Mutating a nanobody against an amino-acid N-acetyltransferase

The target is the amino-acid N-acetyltransferase from Acetobacteroides: MNISIDPVRPESIEEVKSLLAANNLPTADISDDAVLLFEARQSNEQVGTIGLEKYDGAGLIRSLAVKDGLKGLGIGEKLVNHLLDYCASEQVTELYLLTTTTEKYFEKFGFQQISRDMVSEEIRQTREFKDICPCSAVVMHKPL

The starting nanobody, numbered sequentially along the chain: EVQLVESGGGLVQAGGSLRLSCVASGITSISRNMAWYRQPPGNERDWVATIIGRSGYYADSVKGRFTVSRDNAKNTLYLQMNSLEPEDTATYYCWDKKNSIWGQGTLVTVSS

Predicted complex (target, then binder):
Amino acid sequence: MNISIDPVRPESIEEVKSLLAANNLPTADISDDAVLLFEARQSNEQVGTIGLEKYDGAGLIRSLAVKDGLKGLGIGEKLVNHLLDYCASEQVTELYLLTTTTEKYFEKFGFQQISRDMVSEEIRQTREFKDICPCSAVVMHKPL
Amino acid sequence: EVQLVESGGGLVQAGGSLRLSCVASGITSISRNMAWYRQPPGNERDWVATIIGRSGYYADSVKGRFTVSRDNAKNTLYLQMNSLEPEDTATYYCWDKKNSIWGQGTLVTVSS
């Protein structure tokens, strides 16, 4: 099965919001200029998303979602790998993410847990980072 | 106040090339996320290519033939179209994500 991964287009944004909401992920700020979204499609059906906020040489991964019923089929891995390739081509030298439930998943991509005070100042100032409760979220980091 | 103006369209023989330009005014810099769409006669607008930073993404129908690029100093987005085919005939539009605006379009006609 062919999975294509491309930037979210204006005609797809409502479909993205539905997928994110179904995964209990924020939708209010995904149209902000700082938020870059990619979508995965199979036979013209949206099957997943991943997002990035880029701040000079650092990036914050967010909005990773896979359609219910299609989890466990490698779609999330394809989305993460695509984002890693994109970041390499755009001179991003480190990536962060915040998670409550998926830290072991990201370890296979080379992310490691770090303390919040090790995070770059630009990332600490993002709404995604500021709005997450420290006691419930793990900060993961990967140098590129 | 922000406006996008496409140019460079015209009549070209199959197998030929054209370079489209999209110049932005009313801003200090074009957004990181810019795109080209096209509307064939009597059809809906179709996605052609997107550039984000320096990374280009393409519809399957144009991969290998079209290249999107940007010149931030000139506030300009480009689409280099090579090996043109009659099915590439369309009005081409640029789109700016940050400002959510479309250009007026430039017509490309590819004759057999």

Every structure and binding effect described here is computed, and none is measured.

Trial 1 makes K97Y and K98R in CDR3 of the starting design, our incumbent, and is predicted to bind far more weakly. Binder K97 originally hydrogen-bonds to the backbone of target D32, while K98 rests against target D33. The mutant cannot be placed reliably, so its contacts are unknown and neither mutation can be singled out.

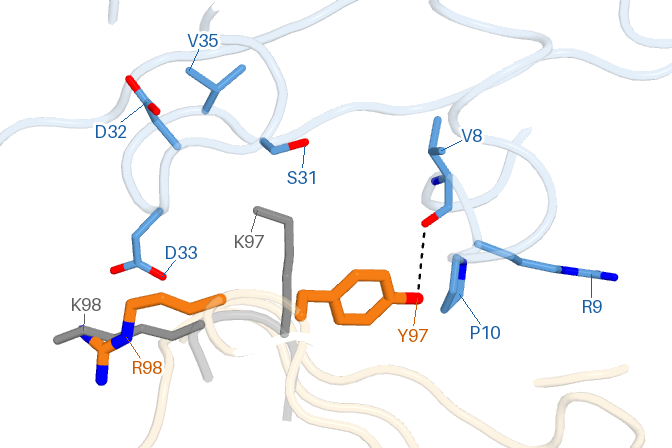
K97Y and K98R near target S31, D32 and D33, with old side chains gray, new ones orange and target residues blue. These views use one predicted model apiece and draw its polar contacts as dashes; the text goes by what most predictions agree on, which may be fewer bonds.

Trial 2 tests K97I alone, which is expected to hurt badly. No dependable binding mode emerges. Isoleucine has no side-chain donor for the backbone of target D32 and no charge to complement this acidic loop, so lysine's amino group probably matters.

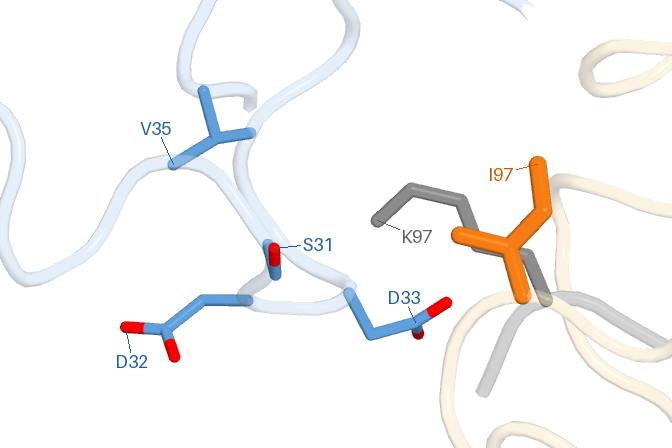
K97I beside target S31, D32, D33 and V35.

Trial 3 pairs R54N with Y57T in CDR2 and comes out far behind in the prediction. In the incumbent, binder R54 hydrogen-bonds to target S89 and E90. Binder Y57 lies against target P7, F38 and H82, also hydrogen-bonding to the histidine. Threonine is probably too short to do both jobs, but the mutant's placement is uncertain and both mutations remain suspects.

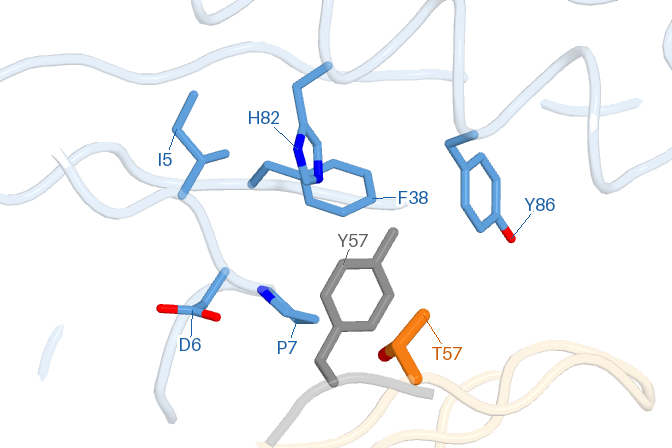
Y57T with target P7, F38, H82 and Y86.

Trial 4, G53A with Y57E in CDR2, is predicted to bind much more weakly. Binder G53 only grazes target E90, whereas replacing Y57 puts a charge where a ring meets target P7 and F38. Losing the ring is a plausible cause, though unproven with two changes and no trustworthy complex.

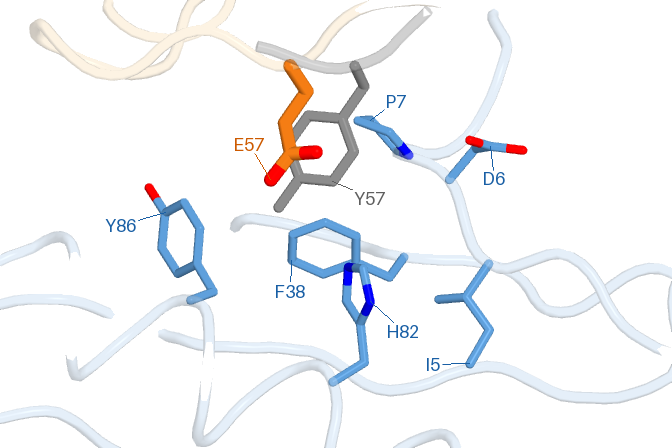
Y57E facing target P7, F38, H82 and Y86.

In trial 5, R32H in CDR1 and W95I in CDR3 are together expected to hurt severely. Binder R32 has a salt bridge to target E90 and a hydrogen bond to Y86, while binder W95 covers target P10. Aromatic faces stack well on proline, which isoleucine cannot imitate. The model finds no convincing arrangement, and the cost cannot be divided between the mutations.

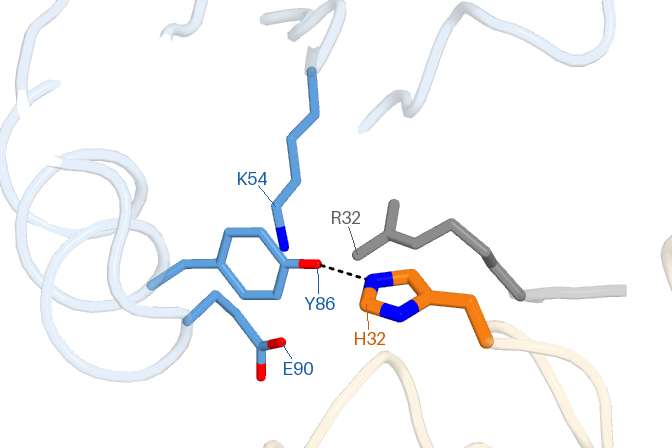
R32H near target K54, Y86 and E90.

Trial 6 introduces K98I and falls far behind in the prediction, with no settled position on the target. The original lysine lies against target D33. Isoleucine offers that aspartate a neutral, greasy neighbor, so the loss may be electrostatic.

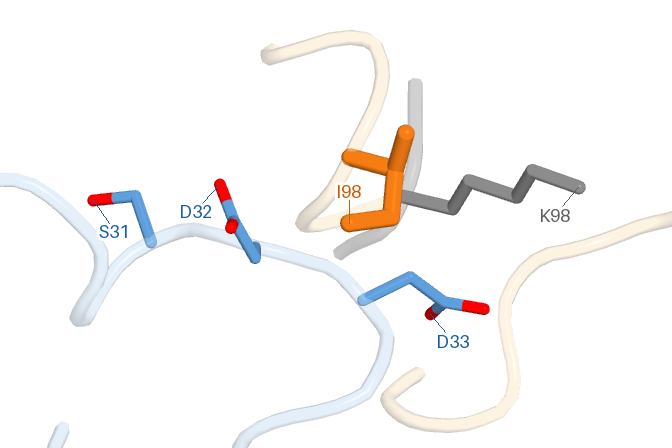
K98I beside target S31, D32 and D33.

Trial 7 makes R32Y, and predicted binding is about unchanged. Arginine's salt bridge to target E90 goes, but so does its unfavorable closeness to the positive target K54. Tyrosine hydrogen-bonds to target K54, Y86 and E90 and leans on L36. Gains and losses seem to cancel, and the incumbent stays.

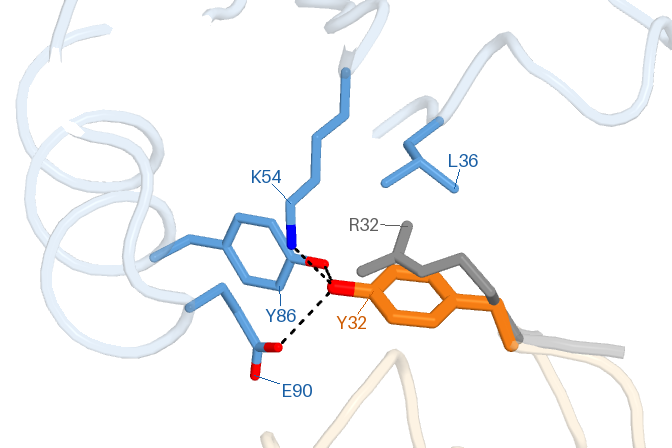
R32Y among target L36, K54, Y86 and E90.

Trial 8, S31R in CDR1, is expected to hurt greatly. Binder S31 only brushes target D33, and an arginine beside an aspartate might look attractive, yet the mutant has no credible docked structure. The contacts do not explain this result.

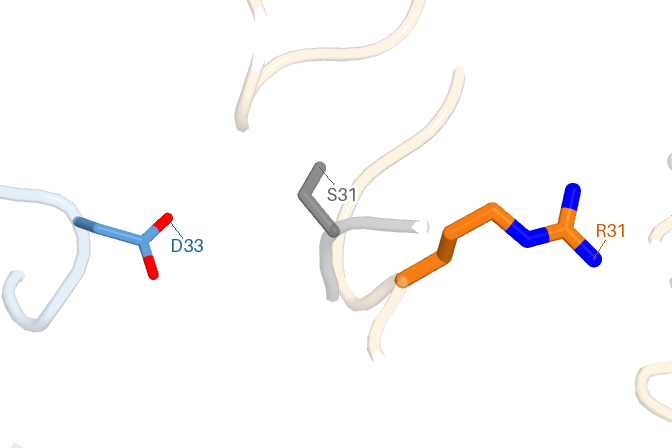
S31R next to target D33.

Trial 9 combines G53A and K97D and is predicted to bind far more weakly, again without a reliable complex. Aspartate cannot donate lysine's hydrogen bond to target D32 and brings negative charge to an acidic loop. That reading agrees with trial 2, although the alanine's share is unknown.

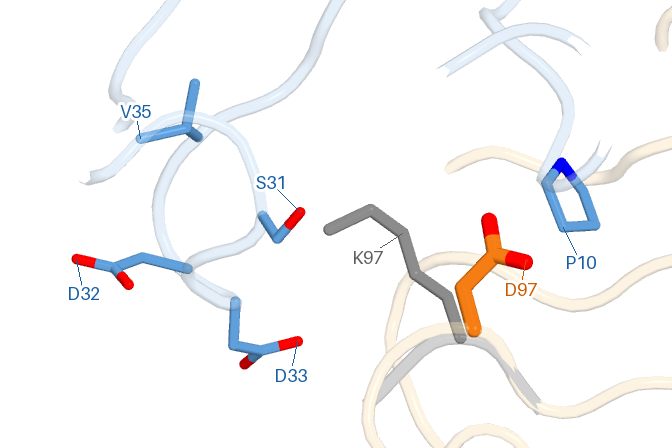
K97D, laid onto the earlier design's pose, near target S31, D32, D33 and V35.

Trial 10 makes G53V, which comes out ahead in the prediction. Valine packs against target E90, which glycine hardly reaches. CDR1 contacts shift too: binder S31 and R32 now hydrogen-bond to target D33, and R32 gives up Y86 and E90 while escaping the charge of target K54. The benefit may come from both the filled space and this rearrangement. This design becomes the incumbent.

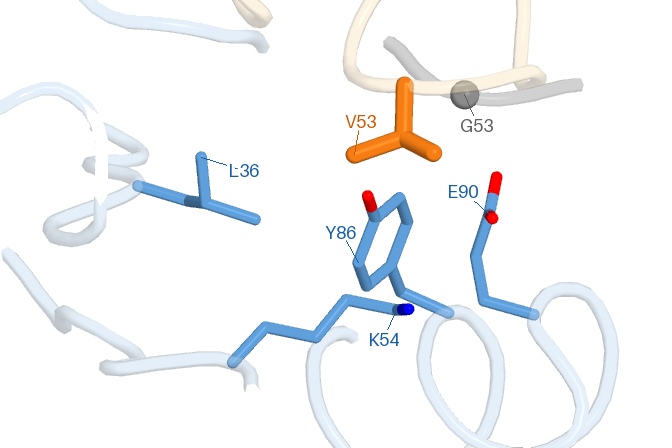
G53V with target L36, K54, Y86 and E90.

Trial 11 adds R32S and the CDR2 mutation T50I, and is predicted to bind more weakly. Binder R32 now packs on target D33 and L36 and hydrogen-bonds to D33 and the backbone of target K54; serine keeps only faint contact with D33 and L36. Isoleucine retains threonine's contact with target P7 and reaches R9, but elsewhere hydrogen bonds to target Y86 and I30 disappear. Shortening residue 32 is a plausible cost, though it is not tested alone.

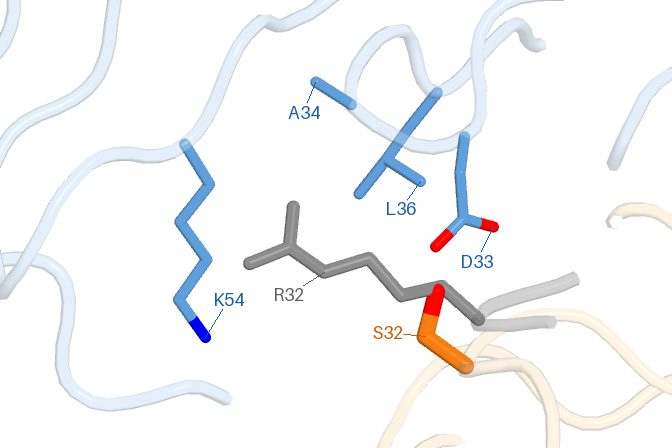
R32S near target D33, A34, L36 and K54.

Trial 12 brings in S31P and the CDR2 mutation I52V, a pair expected to help. Proline gives up serine's hydrogen bond to target D33. Valine preserves isoleucine's packing on target P7, L36, F38 and Y86, along with its backbone hydrogen bond to Y86, and binder K97 gains contact with target V8. These small changes do not clearly explain the gain, though proline may stiffen CDR1. Both mutations pass into the new incumbent.

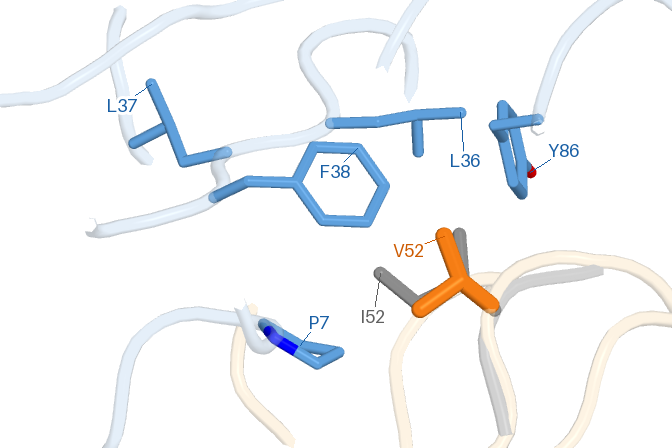
I52V against target P7, L36, F38 and Y86.

With trial 13, S55N in CDR2, the design comes out behind in the prediction. Like serine, asparagine sits on target Y86 and hydrogen-bonds to S89 and E90, and it even adds packing on E90. The contacts give no reason for the loss; perhaps the longer amide fits this helix less comfortably.

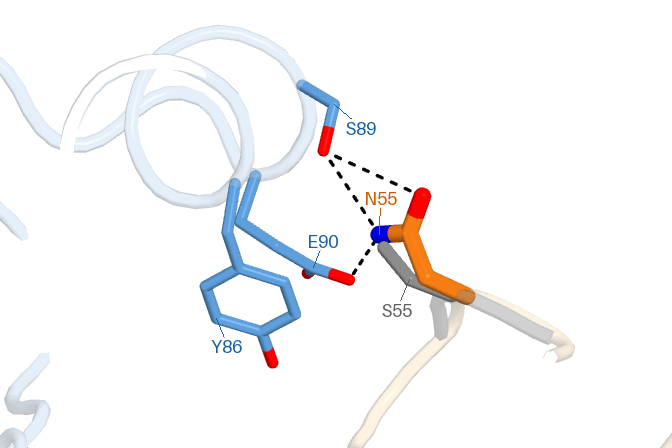
S55N beside target Y86, S89 and E90.

Trial 14 joins N33Q in CDR1 with S55T and is predicted to bind more tightly. Binder N33 scarcely meets target P7 and D33, whereas the longer glutamine hydrogen-bonds to the backbone of target L37. Threonine keeps a hydroxyl and serine's contacts with target Y86, S89 and E90. Nearby, binder V53 gains target L36, while R32 trades L36 for target K54 despite their like charges. The new hydrogen bond is a tempting explanation, but neither mutation is isolated. The incumbent now takes both.

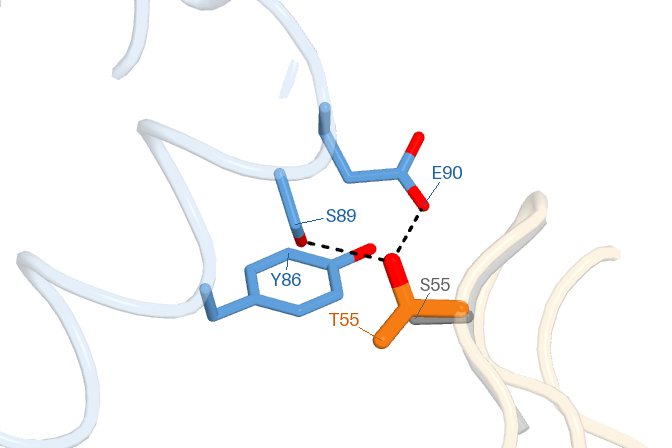
S55T beside target Y86, S89 and E90.

Trial 15 is the reversion V53G, and it is expected to hurt. Valine's packing on target L36 and E90 gives way to glancing contact with Y86 and E90. Binder Q33 switches its hydrogen bond from target L37 to V8, and framework W47 leaves target D6. Together with trial 10, this shows valine favored over glycine in two backgrounds, probably because it fills space and steadies neighboring contacts.

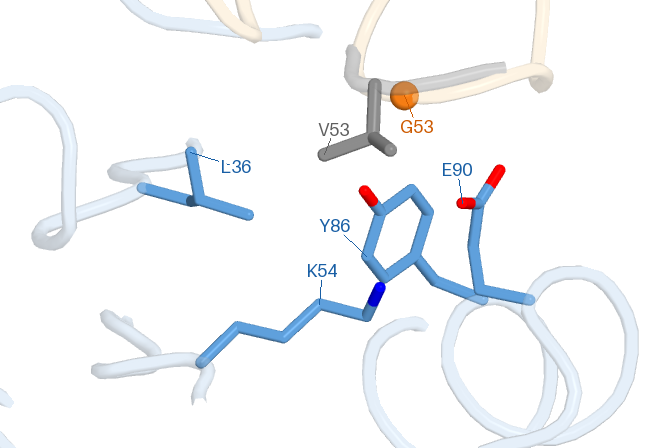
V53G with target L36, K54, Y86 and E90.

Trial 16, V52R with R54K, lands far behind in the prediction and yields no well-defined complex. Binder V52 occupies the largely hydrophobic patch of target P7, L36, F38 and Y86, where a long, charged arginine probably fits poorly. Lysine keeps the charge that binder R54 uses in its salt bridge to target E90, but may not keep the geometry. Either could contribute.

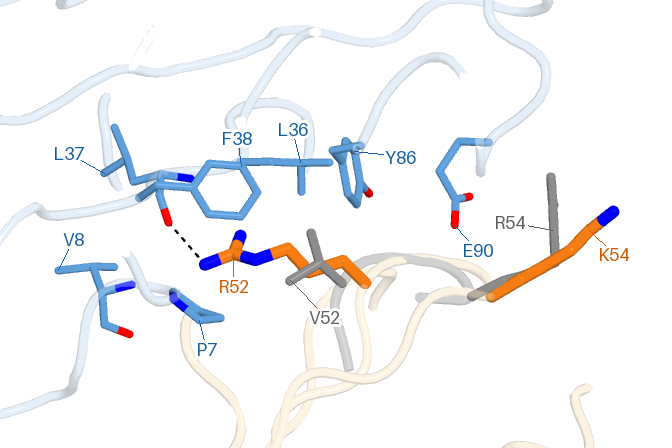
V52R and R54K near target P7, L36, F38, Y86 and E90.

Trial 17 makes T55E and W95L and is predicted to bind much more weakly. Glutamate replaces a hydroxyl group beside target S89 and E90 with a charge that could repel E90, while leucine removes the aromatic cover of target P10. With the mutant's placement unresolved, both explanations remain inferences.

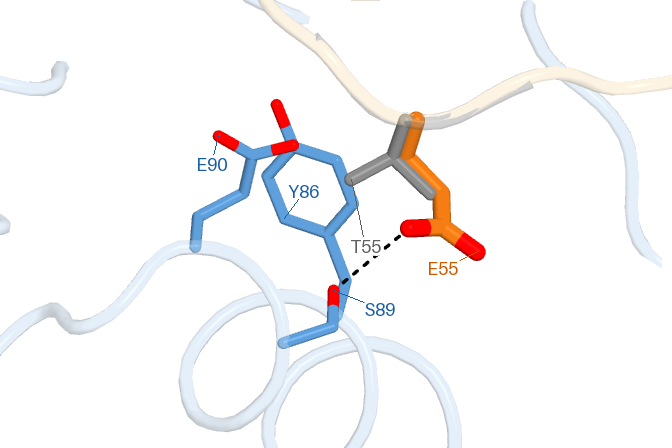
T55E near target Y86, S89 and E90.

The best design overall is that of trial 14, carrying S31P, N33Q, I52V, G53V and S55T. It has a confidently modelled interface and is predicted to bind far more tightly than the start.

Its sequence is: EVQLVESGGGLVQAGGSLRLSCVASGITSIPRQMAWYRQPPGNERDWVATIVVRTGYYADSVKGRFTVSRDNAKNTLYLQMNSLEPEDTATYYCWDKKNSIWGQGTLVTVSS

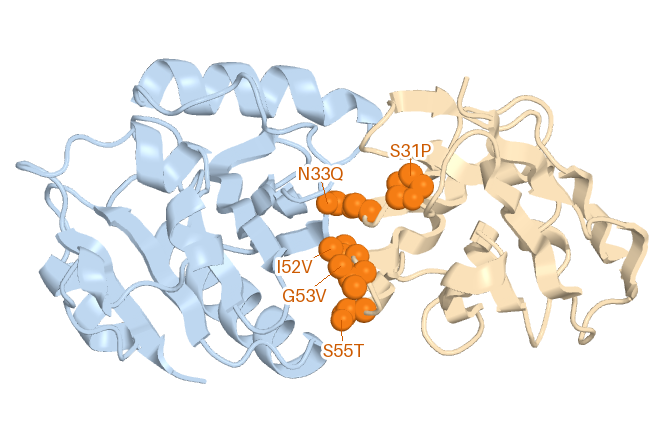
The final complex, with the target pale blue, the binder pale orange and side chains that differ from the start as orange spheres.

What does this target want? The predictions favor a CDR2 that covers target P7, L36, F38 and Y86, with a branched hydrophobic residue at binder position 52, valine rather than glycine at 53, and tyrosine at 57 reaching target H82. Beside target S89 and E90, they favor a small hydroxyl side chain at binder 55, serine or threonine, with arginine retained at 54.

At the target's acidic D32 and D33 loop, the predictions favor lysines at binder 97 and 98, while tryptophan at 95 covers target P10. In CDR1, binder 32 seems to suit a long side chain able to hydrogen-bond, with tyrosine matching arginine in the starting background. Proline at 31 and glutamine at 33 belong to favored pairs, without separate proof.

The clearest things to avoid, by these predictions, are isoleucine at binder 97 or 98, arginine at 31, glycine at 53 and asparagine at 55. Charge at 52, 55 or 57 and loss of the rings at 57 or 95 also look risky, although that evidence comes only from double mutants.